# A nanobody against an ArsR-type helix-turn-helix protein

A serine on a β-strand lies at the centre of this site, touched by all three CDR loops of the starting nanobody. It belongs to the HTH arsR-type domain-containing protein of Rickettsiaceae bacterium 4572_127.

Target sequence: MYSINTNFNVIFKAISYKTRTDILKLISKQNNLCLMDLTEKLKMGKQTLEFHLKILKSAGLIISKRSKEKILLSCNKKQINSCFKEFTKFIN

Starting nanobody: QVQLQESGGGLVQTGGSLRLSCKASGRTLFIYDMAWSRQAPGKQREFVASINWDDGDTYYSGSVKGRFTVSRDNAKETVYLQMNDLKPEDSAVYYCAAEAFELFSSSSRGTEYWGRGTQVTVSS

Modelled complex:
Amino acid sequence: MYSINTNFNVIFKAISYKTRTDILKLISKQNNLCLMDLTEKLKMGKQTLEFHLKILKSAGLIISKRSKEKILLSCNKKQINSCFKEFTKFIN
Amino acid sequence: QVQLQESGGGLVQTGGSLRLSCKASGRTLFIYDMAWSRQAPGKQREFVASINWDDGDTYYSGSVKGRFTVSRDNAKETVYLQMNDLKPEDSAVYYCAAEAFELFSSSSRGTEYWGRGTQVTVSS
Repeated sequence: MYSINTNFNVIFKAISYKTRTDILKLISKQNNLCLMDLTEKLKMGKQTLEFHLKILKSAGLIISKRSKEKILLSCNKKQINSCFKEFTKFIN
Repeated sequence: QVQLQESGGGLVQTGGSLRLSCKASGRTLFIYDMAWSRQAPGKQREFVASINWDDGDTYYSGSVKGRFTVSRDNAKETVYLQMNDLKPEDSAVYYCAAEAFELFSSSSRGTEYWGRGTQVTVSS
């Protein structure tokens, strides 16, 4: 009997939108980007970026850390990998 | 606009143990670090331990390393400090702190929030 307490539905909802997968792709390729870098690279207003970052962070898909004068963001690859492994088990 | 409430303090004998809790409430979504600090009478507040909210990485001051353990339960929005092998010099008011980021703030560091503290007294 496997656990019924999984996060994969929350994670799938969070990544089912192009803007959010673009954010994850960008921060996975360029480790430790700050918030200012994201608005510039994505050509996105701060309010729109904040909306999407809230969804990603609440799903556990981004890691935020302080580095001196900046907040740096990175992709939580362990959580993403765990989600796909859990889902594969769930349907097999 | 994060509120923090510490609990679990009290009186304990040298060599004993206590577990402190800090419950976060309010706009907690963008918390990225939680920390414990302490202040003994007549002394400056000093860092004790911290934990990254997202990946669980921990950091300890040298004076508590190996004796204290910080942990978190994100579902309960709570951070813990397990204090073992307590010494009289560990007596202090223990404060919980949180750092949260805001995209619209002019500060690149984010905003720091503090609890009211909980007293720990270690008797000899």

Every structure here is computed rather than measured, as is every gain, loss or tie in binding. Numbering runs sequentially along each chain and follows no antibody scheme.

At the start, the binder's CDR2 hydrogen-bonds to that serine, S64, and forms salt bridges with target K57 and K65. CDR1 lies against the target helix carrying E50, L53 and K54, while CDR3 reaches target L35, Q47 and I71. Each variant is made from the baseline, the best design up to that point, and compared with it.

## 1. L29S

L29S in CDR1 leaves predicted binding about the same. Serine rests against target K54 just as leucine does, which suggests that this contact needs little hydrophobic bulk. The starting design remains the baseline.

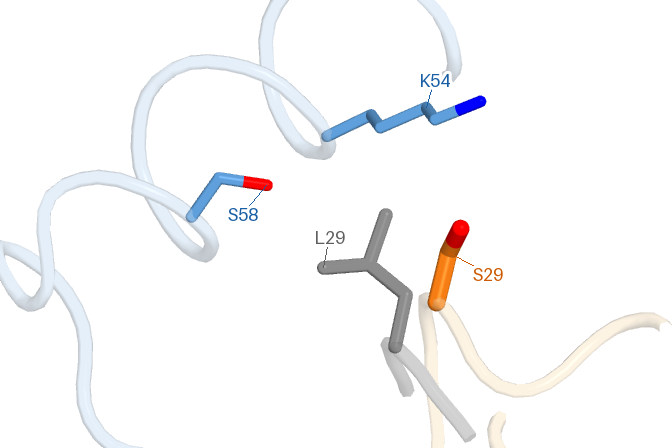
L29S beside target K54 and S58, with the old side chain gray, the new one orange and target residues blue. These views use one predicted model apiece and draw its polar contacts as dashes; the discussion ignores those that don't recur across predictions.

## 2. Y32V

With Y32V in CDR1, predicted binding is stronger. Valine keeps the tyrosine's contacts with target S64 and I71 and adds K65. A short, branched side chain may fit against these strands more easily than a ring does. This variant becomes the baseline.

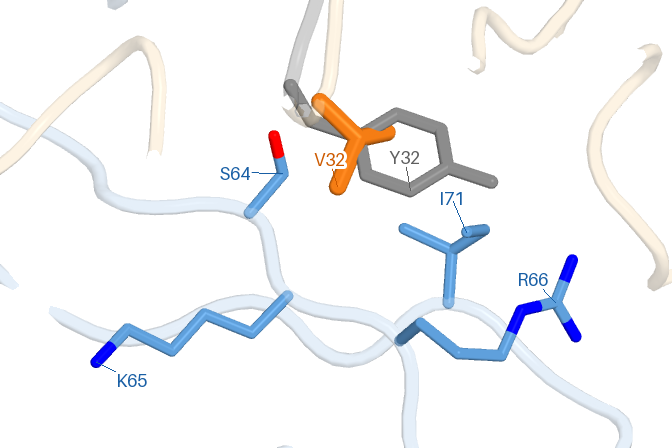
Y32V with target S64, K65, R66 and I71.

## 3. N52D

N52D in CDR2 makes predicted binding far weaker. Binder N52 hydrogen-bonds to the backbone of target S64 and lies against K65, whereas the variant cannot be placed reliably on the target. Aspartate has nearly the same shape but lacks the amide's hydrogen-bond donor, and it adds charge to an already acidic loop. Either could be responsible. N52 stays.

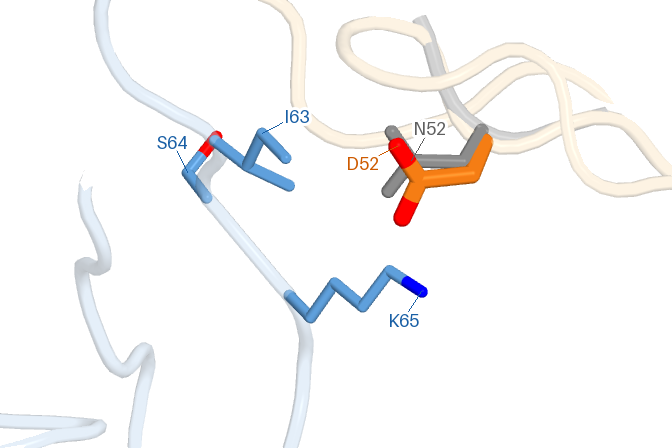
N52D laid onto the baseline pose, with target I63, S64 and K65.

## 4. F30I and S108D

Combining F30I in CDR1 with S108D in CDR3 gives weaker predicted binding. Isoleucine keeps the phenylalanine's contact with target K54 but trades E50 for K57. Where serine only grazes the target, aspartate meets C34 and K70 and makes a backbone hydrogen bond with I71. Binder L103, however, loses target L35. The lost packing may outweigh the gains, though the two changes cannot be judged separately. Neither is kept.

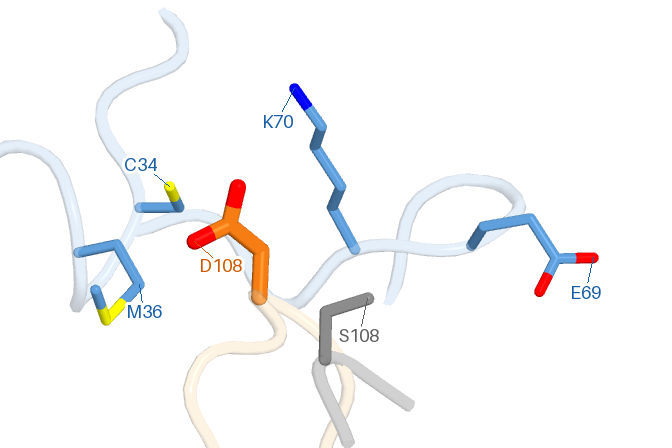
S108D with target C34, M36, E69 and K70.

## 5. V32Y and F101I

Predicted binding is weaker when V32Y is paired with F101I in CDR3. The restored tyrosine touches target R66 in place of K65. Binder F101 spans target L35, S64 and I71, but isoleucine here reaches only I71. Since tyrosine has already fared worse than valine at position 32, the result says little about F101I alone. The baseline stands.

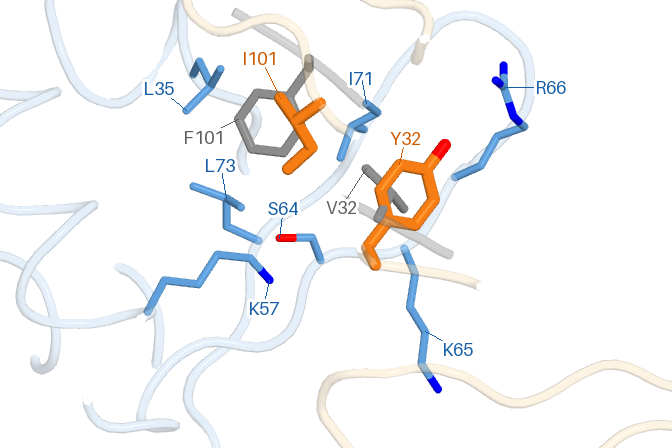
V32Y and F101I among target residues including L35, S64, R66 and I71.

## 6. V32S and N52W

V32S with N52W leads to much weaker predicted binding. No dependable pose emerges, so the new contacts are unknown. In the baseline, both positions touch target S64 and K65. Serine would offer less nonpolar surface there, and tryptophan is probably too bulky to reproduce the asparagine's bond to the backbone. Both changes are dropped.

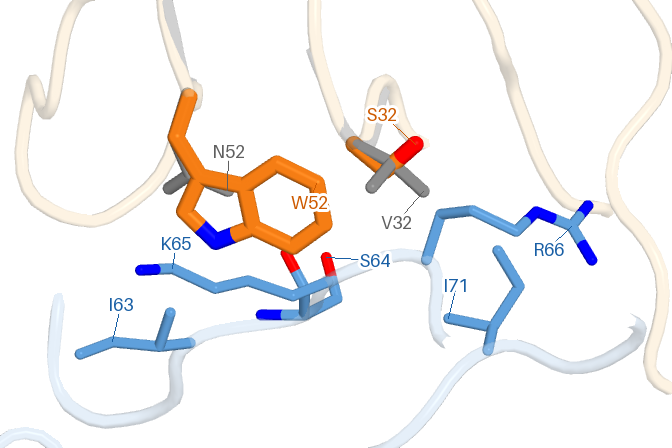
N52W and V32S overlaid on the baseline pose, near target I63 to R66 and I71.

## 7. F30A and N52Y

For F30A together with N52Y, predicted binding is far weaker. The modelled complex is too uncertain to read contacts from. Alanine removes the ring that covers target E50 and K54, and tyrosine puts a ring where a small amide meets the S64 backbone. Either change could unsettle the interface, and neither is carried forward.

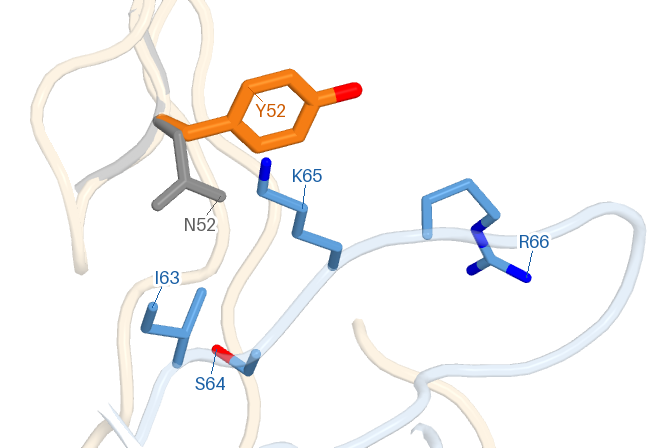
N52Y placed on the baseline pose, with target I63, S64, K65 and R66.

## 8. I31S and N52G

The variant carrying I31S and N52G has much weaker predicted binding. It too lacks a trustworthy pose. Binder I31 bonds to target K57 through its backbone, which serine could in principle also do, while glycine has no side chain to offer target S64. Every replacement of N52 has fared badly, which points to the amide itself, although only N52D tests the position alone. The baseline is unchanged.

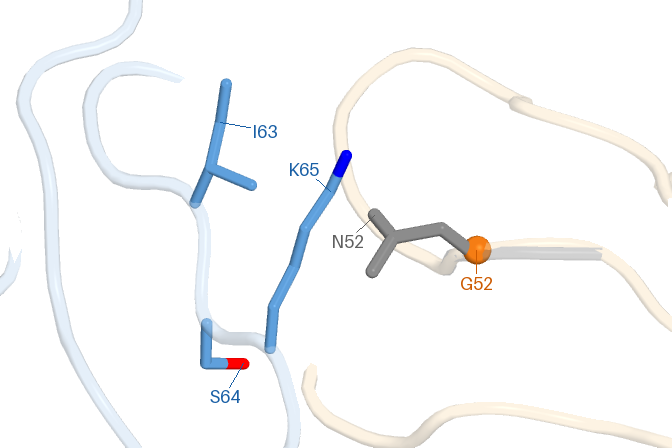
N52G superimposed on the baseline pose, beside target I63, S64 and K65.

## 9. V32W

V32W on its own makes predicted binding far weaker. Valine fits against target S64, K65 and I71, but with tryptophan no convincing placement is found. Valine, tyrosine and tryptophan fare worse in order of increasing size, suggesting that room here is limited. V32 stays.

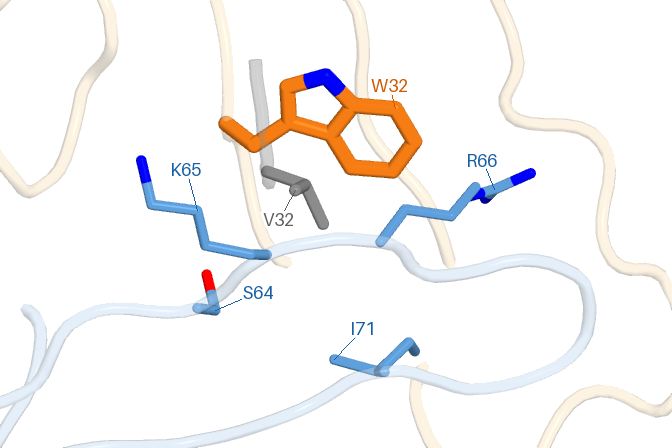
V32W with target S64, K65, R66 and I71.

## 10. L103F

Predicted binding becomes stronger with L103F in CDR3. Both side chains touch target L35, E50 and L53, so no new partner explains the gain. The ring may cover the two leucines and the nonpolar stem of the glutamate more fully. F103 joins the baseline.

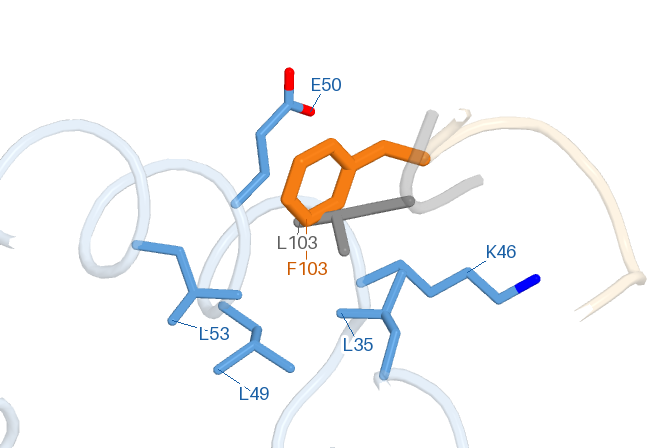
L103F with target L35, K46, L49, E50 and L53.

## 11. L29S and E99L

L29S, now paired with E99L in CDR3, yields stronger predicted binding. Binder S29 still touches target K54. Leucine at 99 gives up a salt bridge to target R66 but stays against R66 and I71. Meanwhile binder D33 and E112 both form salt bridges with R66, and binder R109 meets target E69.

L29S alone was neutral on an earlier baseline, so E99L is the likelier cause. It may supply nonpolar packing while neighbouring acids take over the arginine's charge. Both changes are kept.

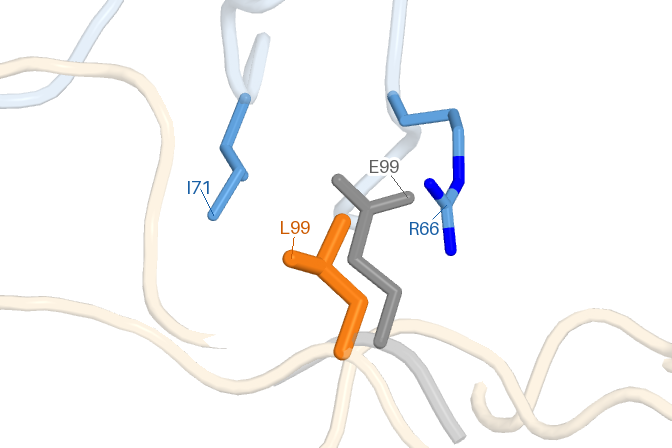
E99L with target R66 and I71.

## 12. V32Y

Made alone, V32Y results in weaker predicted binding. Tyrosine gains a hydrogen bond to target R66 but leaves K65. R66 in turn loses binder D33 and L99, and binder F30 comes away from target L53. The ring seems to disturb the arrangement around the arginine by more than its new bond repays. The baseline keeps valine.

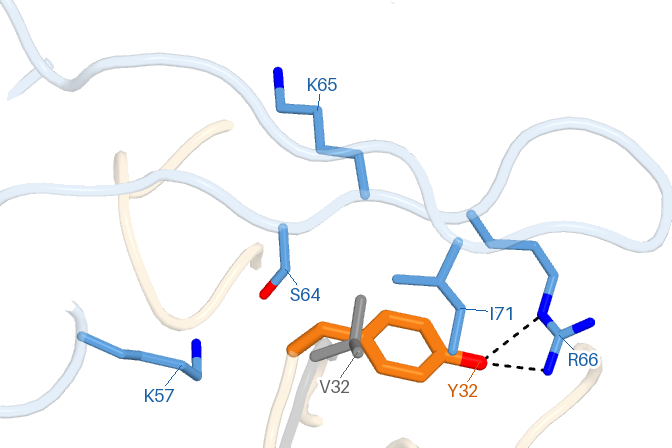
V32Y with target K57, S64, K65, R66 and I71.

## 13. V32S and D54Y

Predicted binding is much weaker with V32S and the CDR2 change D54Y. The variant has no reliable pose. Baseline D54 forms a salt bridge with target K57, touches I63 and hydrogen-bonds to both the backbone and side chain of S64. Tyrosine is unlikely to reproduce that compact network, though reduced packing from S32 may also contribute. Neither change is adopted.

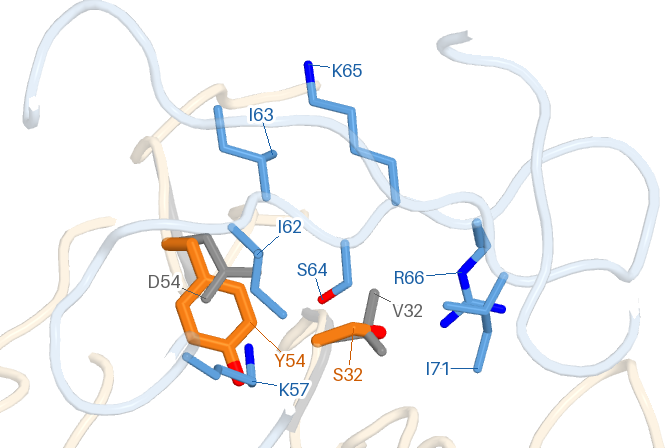
D54Y and V32S laid onto the baseline pose, with target K57, I62 to R66 and I71.

## 14. D55G and L99V

D55G in CDR2 and L99V in CDR3 together make predicted binding far weaker. Glycine loses the aspartate's salt bridge to target K65 and its contact with I63. The shorter valine still touches target R66 but no longer reaches I71, and binder D33 loses its bridge to R66. With losses on both loops, the cost cannot be assigned to one change. Both are discarded.

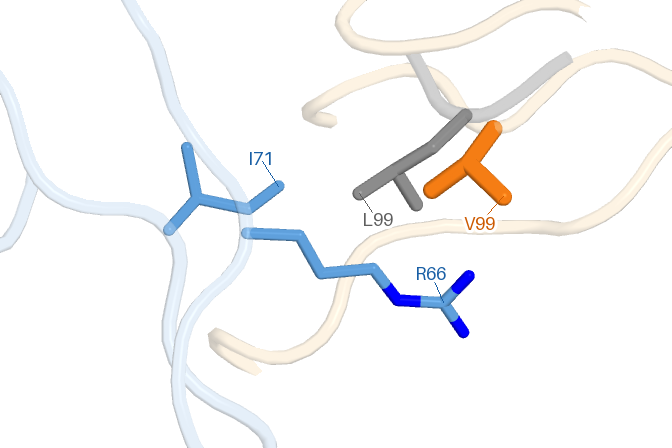
L99V with target R66 and I71.

## 15. D54Q and F101S

D54Q plus F101S gives much weaker predicted binding. Glutamine preserves the hydrogen bonds to target S64 and the contact with I63, but it is neutral and loses the salt bridge to K57. Serine only brushes target I71, where phenylalanine lies against S64, I71 and L73. The S64 bonds apparently cannot make up for losing charge and packing together. The baseline stands.

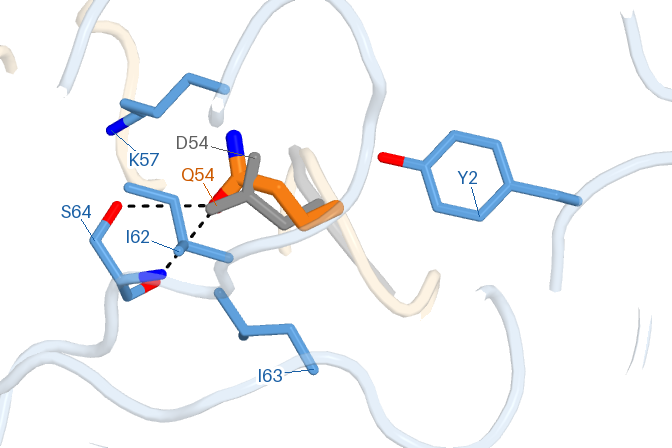
D54Q with target Y2, K57, I62, I63 and S64.

## 16. V32Y and D33N

With the adjacent CDR1 changes V32Y and D33N, predicted binding is far weaker. Tyrosine again exchanges target K65 for R66, while asparagine loses the R66 salt bridge and finds no lasting contact. Binder L99 also parts from target R66 and I71. The drop exceeds that of V32Y alone, suggesting that the charge at 33 matters. Neither change is kept.

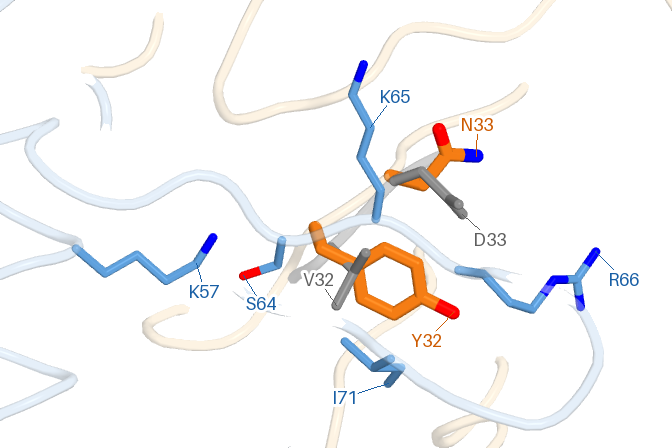
V32Y and D33N with target K57, S64, K65, R66 and I71.

## 17. D33V

D33V alone leaves predicted binding much weaker. Valine makes no consistent contact with the target, so the salt bridge to R66 disappears, and binder F101 also loses target S64. This single change supports the inference that R66 is best met by a carboxylate at this position. D33 stays.

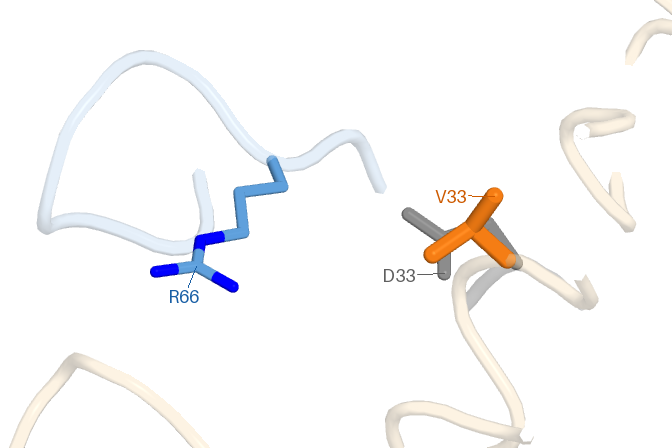
D33V with target R66.

## 18. F101I and R109E

Two CDR3 changes, F101I and R109E, make predicted binding stronger. Isoleucine keeps target I71 and gains L35, giving up S64 and L73. Glutamate loses the arginine's salt bridge to target E69 but settles against C34, L35 and K70. It hydrogen-bonds to the backbones of target L35, M36 and I71, and its own backbone pairs with that of E69. Binder F103 and F104 gain contact with target K46, while binder S108 loses its backbone bond to I71.

A carboxylate suits exposed backbone NH groups, making R109E a plausible source of the gain, although it is never tested alone. Both changes enter the baseline.

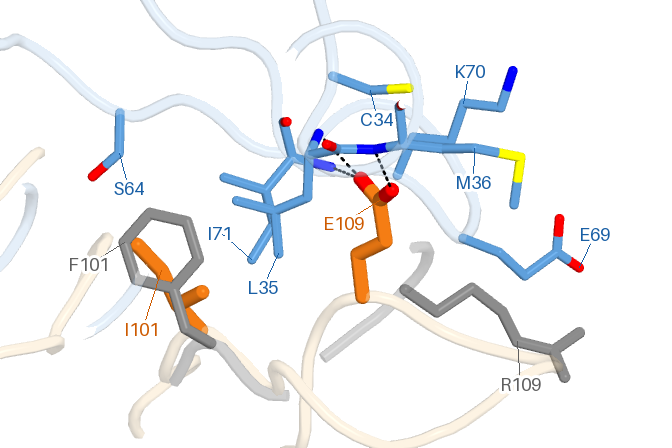
R109E and F101I with target C34, L35, M36, S64, E69, K70 and I71.

## 19. F30W and I31F

Predicted binding is weaker after F30W and I31F in CDR1. Tryptophan retains target K54 but loses E50 and L53, while position 31 keeps its backbone bond to K57. Binder R27 loses a salt bridge to target E50, and binder S29 and I101 lose target K54 and L35, respectively. The added bulk may shift CDR1 away from the helix. Neither change is retained.

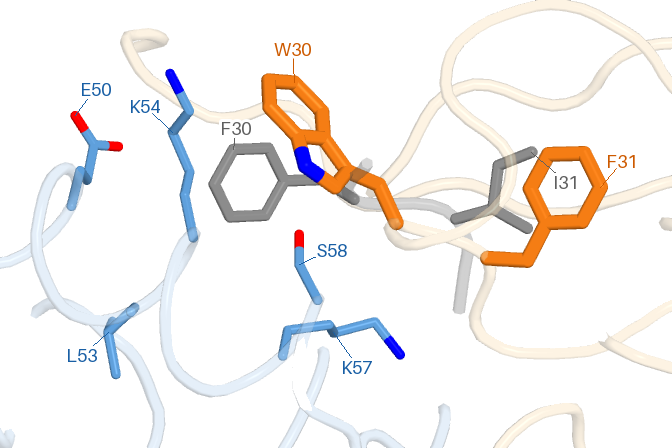
F30W and I31F with target E50, L53, K54, K57 and S58.

## The final design and what the target favors

The best design is variant 18, which carries L29S, Y32V, E99L, F101I, L103F and R109E. Its predicted binding is far stronger than that of the starting nanobody, and its interface is modelled with confidence.

Final nanobody: QVQLQESGGGLVQTGGSLRLSCKASGRTSFIVDMAWSRQAPGKQREFVASINWDDGDTYYSGSVKGRFTVSRDNAKETVYLQMNDLKPEDSAVYYCAALAIEFFSSSSEGTEYWGRGTQVTVSS

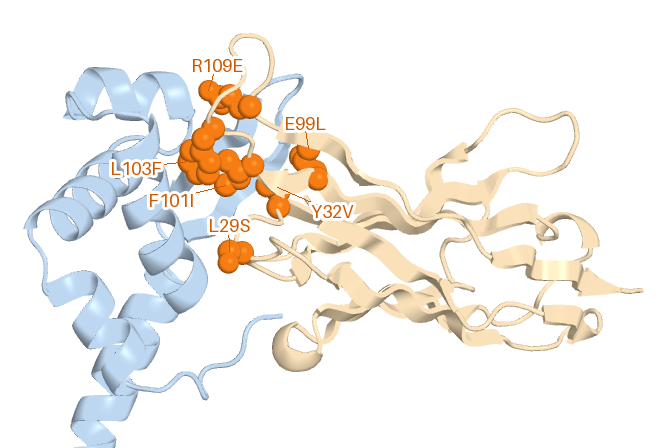
The whole final complex, with the target pale blue, the binder pale orange and side chains that differ from the start as orange spheres.

The predictions favor a binder that meets the target's basic side chains with acids and its exposed backbone with hydrogen bonds. Binder N52 and D54 hold target S64, and D54 also pairs with K57. Binder D55 and D57 meet target K65, while binder D33 and E112 meet R66. Glutamate at 109 appears to suit the target backbone around L35 and M36.

The favored nonpolar side chains depend on the space available. On the binder, these are a compact valine at 32, leucine at 99 against target R66, isoleucine or phenylalanine at 101 against target I71, and phenylalanines at 30 and 103 over the target helix at E50 and L53. Position 29 accepts either leucine or serine.

The predictions argue most directly against aromatic rings at binder position 32, replacing N52 and removing the charge of D33. Paired changes also caution against neutralizing D54 or D55, shrinking 101 to serine, and enlarging 30 and 31 together.